The target is a bacteriophage protein from Burkholderia multivorans.

Target sequence: MSLTPYMERPLNGGVQKLYRFENGFGASVVQHEFSYGGDTGQWELAVIRFDGDEWYLEYGTDITDDVIGRLDWDEVESLLSQISALQSA

Starting nanobody, numbered sequentially along the chain: QWQLVESGGGLVQAGGSLRLSCTASGFTSIPDYMGWYRQTAGNEREWVAFIDKNGSQTYADSVKGRFTISRDNAKNTVYLQMNSLKPEDTAVYYCAAFDEKKAIFKIYWGQGTPVTVSS

This is the structural model for those sequences.
């Protein structure tokens, strides 16, 4: 699956990528000096939910009730696919 | 809320250049982040570039090496220098601004400036 970020911005000397899916869910994927695994080039992912032009952290899915750190990019893509398949609440 | 006004769009031949500008007003402080999106008919807006108030930049892969984002904090203005334009760059370009607030994030949009790149 080829995924284009909804937003990518500089953050804490690193980067944050946001992904938005048609089911209203998305993901925040970060790599910087303060993220889990960021000092070794790994990624940290959180599930987010969009409401129009606003978004917020969503901890209520079966994917995670927190953030998931120390991910390689293949693991991020797997989680993005899972998030895109979530049923709208 | 930010009022964002874009300018600089137009018609240009492939290989040409354009410079877009966007001025933010309506607040006493500059946005933490300013950037550009673009949209073609029937599609969602596509992120192009962002810049923070310190000048750190991000770019979509499709524009790296061809587009340069910059900002003038004293004027609350962001610029997009678009070089080596391709017909695929044809879109309405939207200025975006973003301030991070705890637990709630919101993007603000301009009205858009059309860019047409002819072959």
């Amino acid at each position: 699956m080829s995924l284009t970020p909804y937003m990518e911005r500089p953050l804490n000397g690193g980067v944050q990528k946001l992904y938005r899916f048609e089911n209203g869910f998305g993901a925040s994927v970060v790599q910087h000096e303060f993220s889990y695994g960021g000092d070794t080039g790994q990624w940290e992912l959180a599930v987010i939910r969009f409401d129009g032009d606003e978004w917020y952290l969503e901890y209520g899915t079966d994917i995670t009730d927190d953030v998931i750190g120390r991910l390689d990019w293949d693991e991020v893509e797997s989680l993005l696919s899972q998030i895109s398949a979530l049923q709208s609440a | 809320q930010w009022q964002l006004v874009e300018s600089g769009g137009g018609l240009v031949q492939a290989g040409g250049s354009l410079r877009l500008s966007c001025t933010a007003s309506g607040f006493t402080s500059i946005p933490d982040y300013m950037g550009w999106y673009r949209q073609t008919a029937g599609n969602e807006r596509e992120w192009v570039a962002f810049i923070d108030k310190n000048g750190s930049q991000t770019y979509a892969d499709s524009v790296k090496g061809r587009f340069t984002i910059s900002r003038d904090n004293a004027k609350n203005t962001v610029y997009l220098q678009m070089n080596s334009l391709k017909p695929e760059d044809t879109a309405v370009y939207y200025c975006a601004a973003f301030d991070e607030k705890k637990a709630i994030f919101k993007i603000y949009w301009g009205q858009g400036t059309p860019v047409t790149v002819s072959s």

However plausible they look, the structures and binding effects described here are computed, not measured.

## Mutant 1: I104R

Binder Ile104, in CDR3, only grazes target Glu54 and Trp55. Carrying I104R, the binder forms a stronger predicted interaction than the starting design, and becomes the current lead. Arg104 makes salt bridges with target Asp51 and Glu54 and rests against Tyr56. Its long, positive side chain probably exploits an acidic patch that isoleucine cannot pair with.

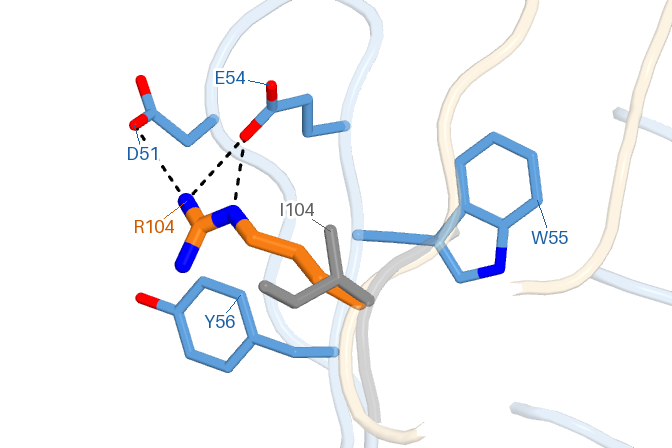
I104R, with the old side chain in gray, the new one in orange, and target Asp51, Glu54, Trp55 and Tyr56 in blue. In every panel, a dashed line is a polar contact in that particular model; the text counts only contacts that most of the models share.

## Mutant 2: R104S

This mutation replaces the arginine facing target Asp51, Glu54 and Tyr56 with a small polar residue. If we introduce R104S, we can expect looser binding, so the current lead stands. Ser104 has no stable partner, presumably because it lacks both reach and charge. Nearby, binder Ile107 trades its contacts with target Asp53, including a backbone hydrogen bond, for Tyr6 and Met7.

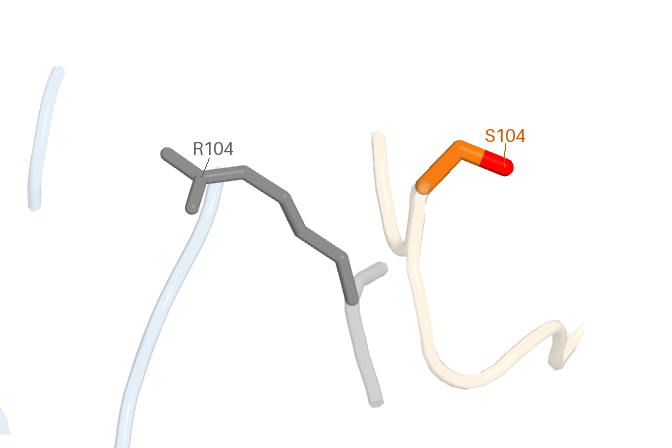
R104S, with the earlier binder overlaid on the new pose and no target residue near enough to draw.

## Mutant 3: D52R/S56P

In the binder's CDR2, Asp52 brushes target Pro10 and Ser56 lies against it. Binding is modelled for D52R/S56P, which weakens it, and neither mutation is kept. Pro56 still meets Pro10, Arg52 finds no lasting contact, and binder Glu100 stops packing against target Arg9. Positive charge near Arg9 or a stiffened loop could be responsible, but the effects are not separated.

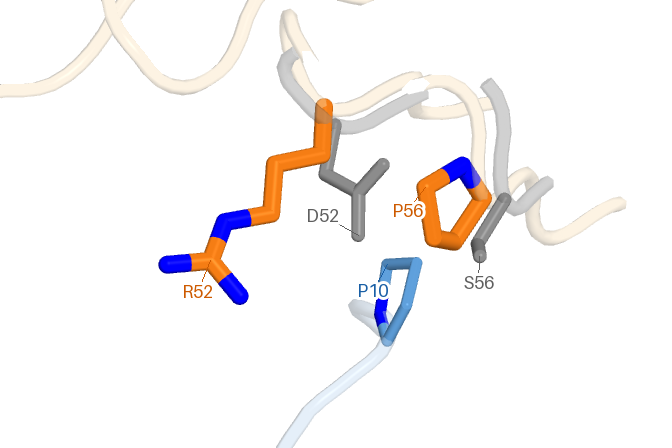
D52R/S56P beside target Pro10.

## Mutant 4: T58V/F98I

Binder Thr58, in CDR2, lies along target Glu8, Arg9 and Pro10 and hydrogen-bonds to the Glu8 backbone. Phe98, in CDR3, contacts target Met7 and Arg9. T58V/F98I, when placed in the current lead, shifts predicted binding favorably, and both mutations are carried forward.

Val58 keeps the packing without the hydrogen bond, while Ile98 contacts target Met7 and Trp55. Target Arg9 loses its hydrogen bond with binder Tyr33, along with its salt bridge and packing with binder Glu100. A better nonpolar fit may outweigh these losses, though neither mutation can be credited alone.

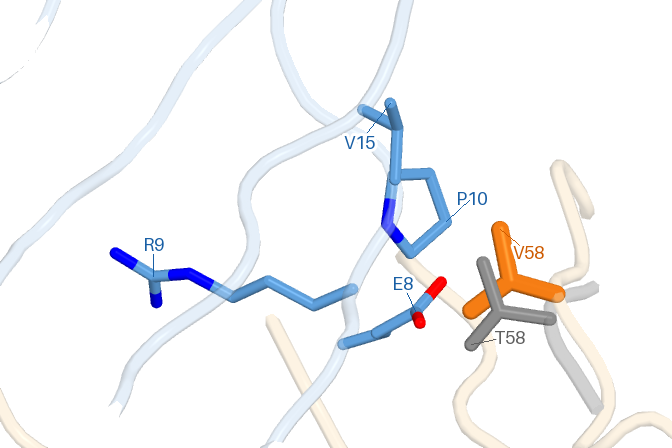
T58V with target Glu8, Arg9, Pro10 and Val15.

## Mutant 5: K106R

Binder Lys106, in CDR3, rests against target Glu54. Carrying K106R, the binder forms a predicted interaction that roughly matches that of the current lead, so lysine stays. Arg106 contacts target Asp53 and Glu54 and makes a salt bridge with the latter. That bridge may add little because binder Arg104 already pairs with Glu54.

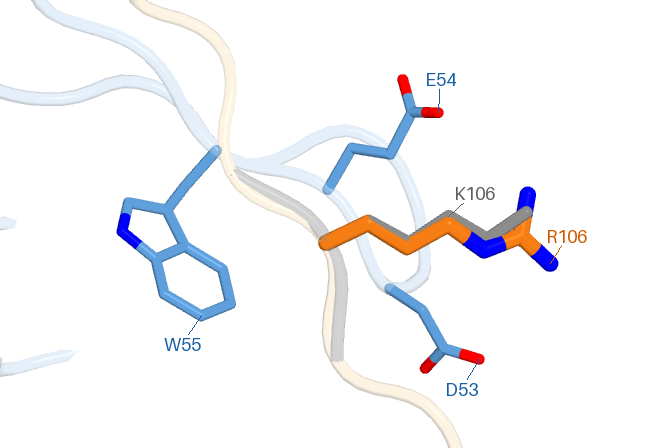
K106R with target Asp53, Glu54 and Trp55.

## Mutant 6: F50E/F105I

Binder Phe50, in CDR2, contacts target Met7 and Arg9. Phe105, in CDR3, lies against target Trp55 and shares a backbone hydrogen bond with it. If we introduce F50E/F105I, the prediction is much looser binding, and the pair is dropped.

The binder can no longer be placed reliably, so its new contacts are unknown. Putting a charge against the nonpolar Met7 is a plausible cause, although a cost from Ile105 cannot be excluded.

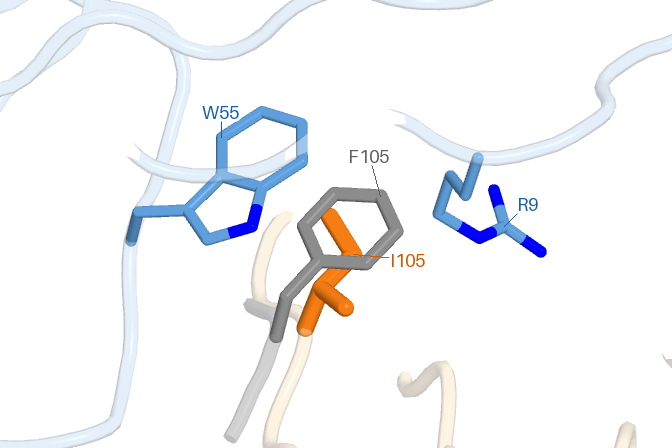
F105I with target Arg9 and Trp55.

## Mutant 7: I107F

Binder Ile107, in CDR3, contacts target Asp53 and Trp55, and its backbone hydrogen-bonds to that of Asp53. Binding is computed for I107F, which hurts it, so isoleucine stays. Phe107 keeps the hydrogen bond and touches target Tyr6, Met7, Leu18 and Trp55, but binder Ile98 loses contact with Trp55. The larger ring may reach its extra partners at the expense of the neighboring fit.

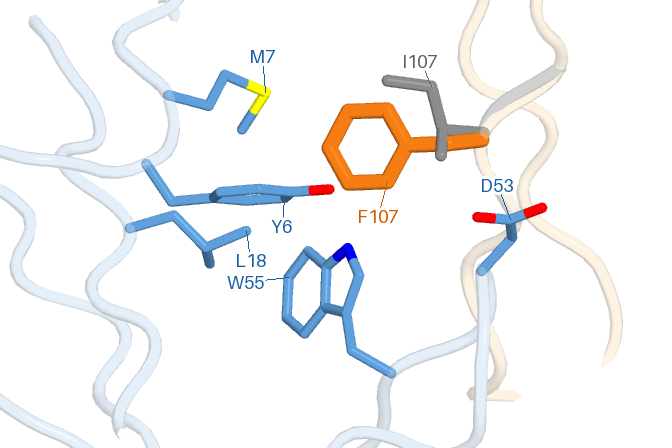
I107F among target Tyr6, Met7, Leu18, Asp53 and Trp55.

## Mutant 8: V58I

Binder Val58 sits against target Glu8, Arg9 and Pro10. V58I, when placed in the current lead, leaves predicted binding about where it was and is not adopted. Ile58 keeps those partners and also reaches target Val15. The site appears to have room for another carbon, but valine probably supplies the useful packing already.

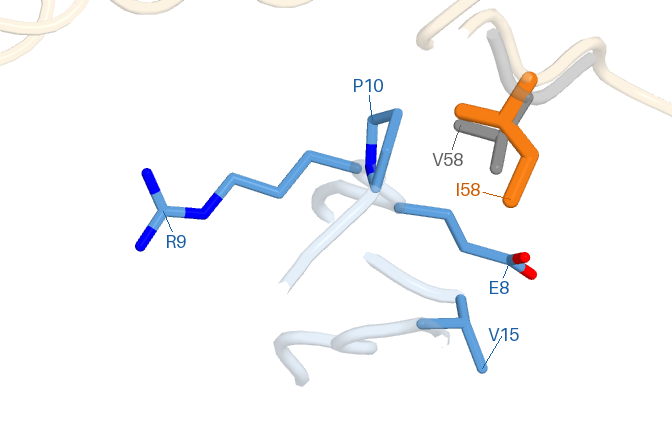
V58I with target Glu8, Arg9, Pro10 and Val15.

## Mutant 9: V58S/K102P

Binder Val58 covers target Glu8 through Pro10, whereas Lys102, in CDR3, has no consistent target partner. Carrying V58S/K102P, the binder forms a far weaker predicted interaction than the current lead, which is retained.

Ser58 hydrogen-bonds to the Glu8 backbone but gives up the packing, and Pro102 remains unengaged. Binder Ile98 loses target Trp55, while binder Glu100 regains its salt bridge with target Arg9. Lost packing at position 58 is a likely cost, though proline could also distort CDR3.

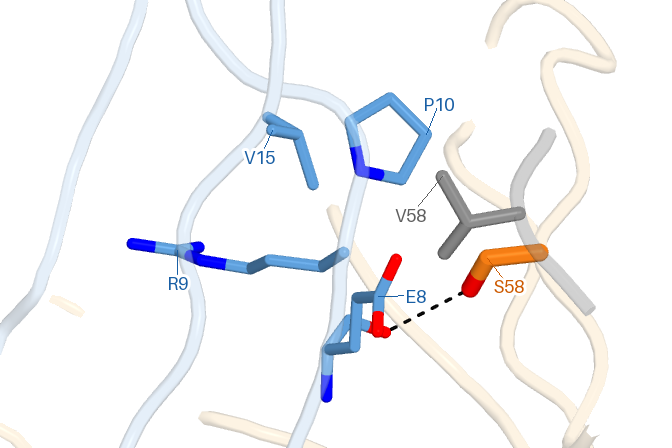
V58S with target Glu8, Arg9, Pro10 and Val15.

## Mutant 10: K106H

Here histidine replaces binder Lys106, whose partner is target Glu54. If we introduce K106H, we see steady binding in the prediction, and the current lead is unchanged. His106 touches target Asp53 and Glu54 and hydrogen-bonds to Glu54. As with arginine, the added polar contact may do little more than replace interactions with water.

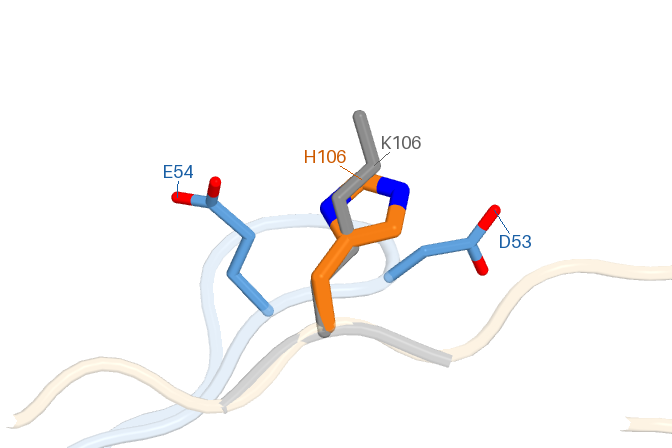
K106H beside target Asp53 and Glu54.

## Mutant 11: K106H/I107H

Binder Lys106 contacts target Glu54, and Ile107 sits against target Asp53 and Trp55. Binding is modelled for K106H/I107H, which hurts it severely, and the pair is discarded.

His106 touches Asp53 and Glu54. His107 keeps the backbone hydrogen bond to Asp53, but now leans on target Tyr6 instead of its former packing partners. Since K106H alone is about neutral, I107H is the likely cause. Together with the phenylalanine result, this suggests that rings fit poorly here, especially a polar one.

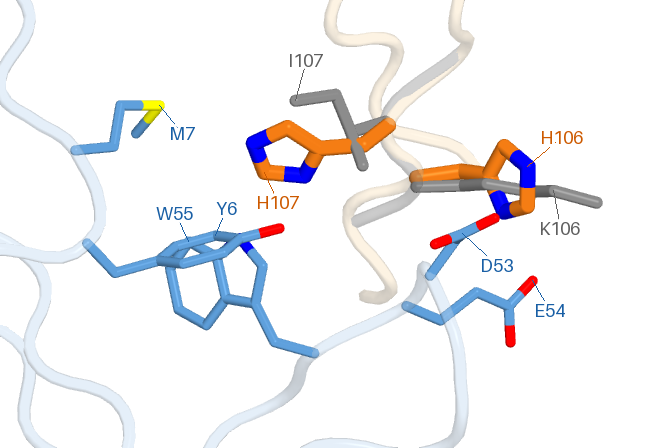
K106H/I107H with target Tyr6, Met7, Asp53, Glu54 and Trp55.

## Mutant 12: Q57A

Binder Gln57, in CDR2, makes only glancing contact with target Pro10. Q57A, when placed in the current lead, leaves computed binding essentially unchanged and is not kept. Ala57 is just as peripheral, which suggests that the glutamine side chain contributes little.

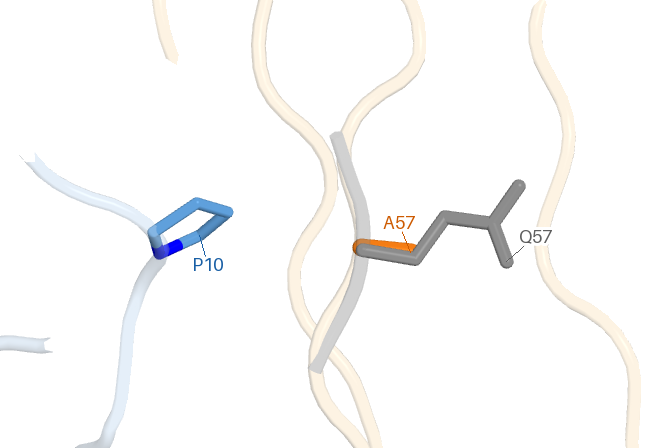
Q57A near target Pro10.

## Mutant 13: V58S/R104S

Binder Val58 lies along target Glu8 through Pro10. In the current lead, Arg104 forms a salt bridge with target Glu54 and contacts Tyr56. Carrying V58S/R104S, the binder forms a much weaker predicted interaction, and both mutations are rejected. No dependable bound arrangement emerges from which to read contacts. The serines probably remove support from CDR2 and CDR3 at once.

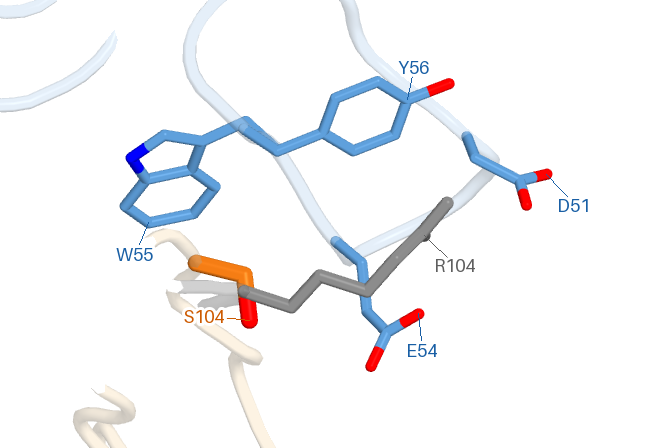
The R104S mutation of this pair, with target Asp51, Glu54, Trp55 and Tyr56.

## Mutant 14: R104S

Binder Arg104, the partner of target Glu54 and Tyr56, now changes alone, with Val58 and Ile98 in place. If we introduce R104S, we can again expect looser binding, so arginine stays.

Ser104 merely skims target Trp55 and Tyr56, and a restored salt bridge from binder Glu100 to target Arg9 apparently cannot compensate. The loss is smaller than with V58S/R104S, implying that serine at position 58 carries its own cost.

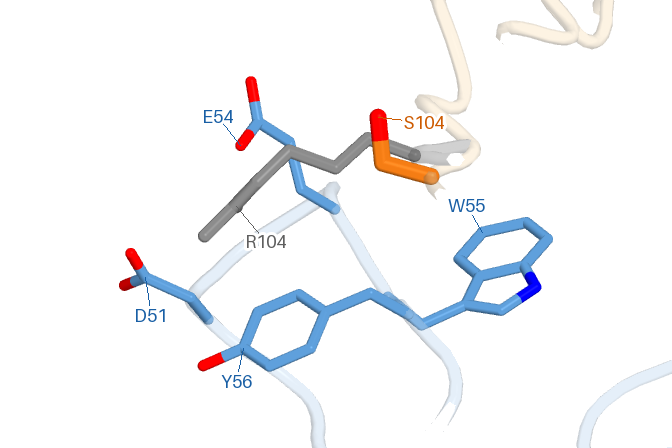
R104S alone, with target Asp51, Glu54, Trp55 and Tyr56.

## Mutant 15: S56Q

Binder Ser56 rests on target Pro10. Binding is computed for S56Q, which neither helps nor hurts it appreciably, and serine is retained. Gln56 has the same partner and gains no other, so its extra length seems to go unused.

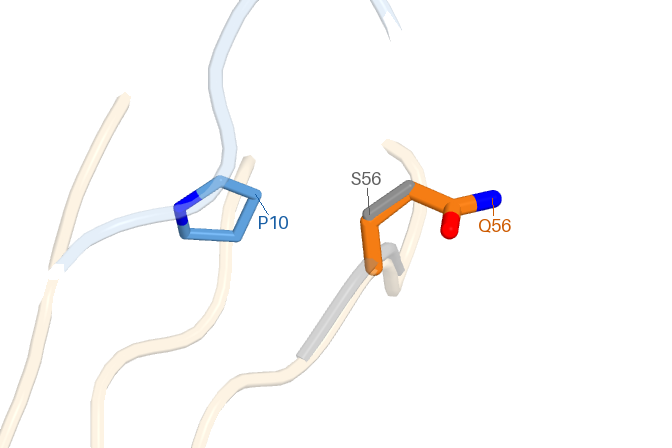
S56Q beside target Pro10.

## Mutant 16: Q57F/R104F

Binder Gln57 scarcely reaches target Pro10, while Arg104 engages target Glu54 and Tyr56. Q57F/R104F, when placed in the current lead, shifts predicted binding very unfavorably and is set aside.

Phe57 only grazes Pro10, and Phe104 does the same to target Trp55. Binder Asp52 now meets Pro10, and binder Glu100 pairs with target Arg9. Losing the arginine's salt bridge probably explains part of the drop, but the share due to Phe57 is unknown.

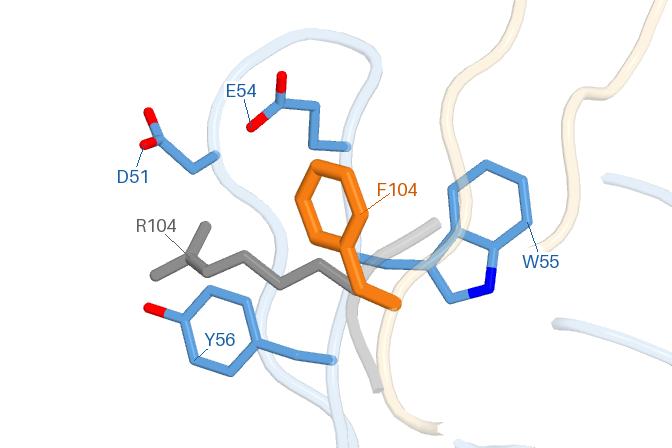
R104F with target Asp51, Glu54, Trp55 and Tyr56.

## Mutant 17: F105S

Binder Phe105 lies against target Trp55, and their backbones share a hydrogen bond. Carrying F105S, the binder forms a stronger predicted interaction than the current lead, and takes its place.

Ser105 preserves both interactions, so the aromatic ring appears dispensable. The salt bridge between binder Glu100 and target Arg9 also returns. A smaller side chain may let the loop settle better, but this bridge also appears in mutants predicted to bind worse, so the contacts do not fully explain the gain.

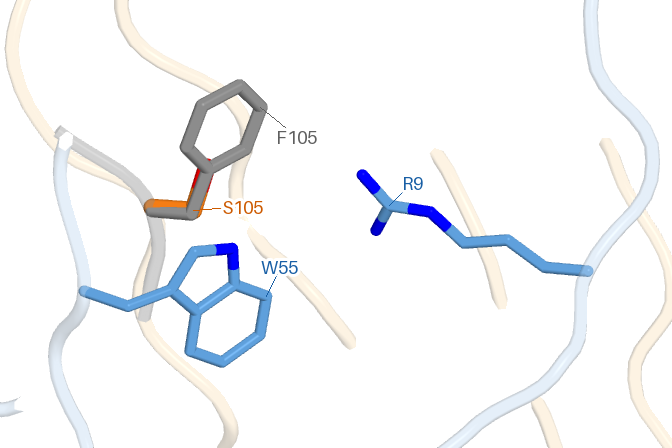
F105S with target Arg9 and Trp55.

## Mutant 18: A103L/K106R

In the binder's CDR3, Ala103 lightly brushes target Trp55 and Tyr56, and Lys106 contacts target Glu54. Binding is modelled for A103L/K106R, which makes little difference, so neither mutation is kept. Leu103 remains on the fringe and Arg106 still rests against Glu54. Neither gains a partner, which is consistent with the flat result.

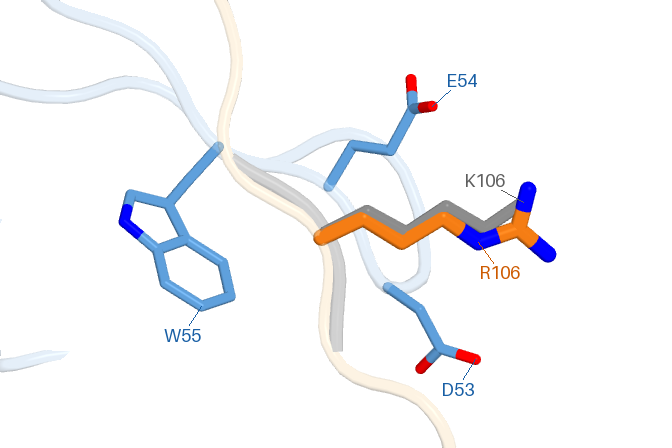
The K106R mutation of this pair, with target Asp53, Glu54 and Trp55.

## The final design

The best design overall carries T58V/F98I/I104R/F105S. It is predicted to bind far better than the starting nanobody, and its interface is modelled with confidence.

Final sequence: QWQLVESGGGLVQAGGSLRLSCTASGFTSIPDYMGWYRQTAGNEREWVAFIDKNGSQVYADSVKGRFTISRDNAKNTVYLQMNSLKPEDTAVYYCAAIDEKKARSKIYWGQGTPVTVSS

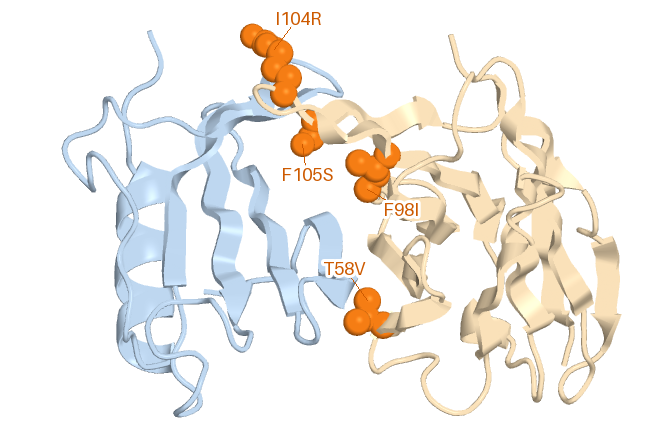
The final complex, with the target in pale blue, the binder in pale orange and the mutated side chains as orange spheres.

## What this target wants from a binder

The predictions favor a binder that holds two stretches of the target. Along target Tyr6 to Pro10, they favor aromatic and aliphatic packing from binder Tyr33, Trp47, Phe50, Ile98 and a valine or isoleucine at position 58. Binder Tyr33 and Tyr37 hydrogen-bond to the target backbone, and Glu100 pairs with target Arg9, although these three and Trp47 are never varied.

Along target Asp51 to Tyr56, the predictions favor arginine at binder position 104 for the acidic patch, serine over phenylalanine at 105, and isoleucine at 107 against target Trp55. The backbones of binder residues 105 and 107 hydrogen-bond to this stretch, as does framework Trp109.

Binder positions 56, 57, 103 and 106 tolerate some substitutions without predicted gain. The changes to avoid are loss of Arg104, a ring at 107 and serine at 58. Glutamate at 50, arginine at 52 and proline at 56 or 102 are also suspect, though each is seen only in a double mutant.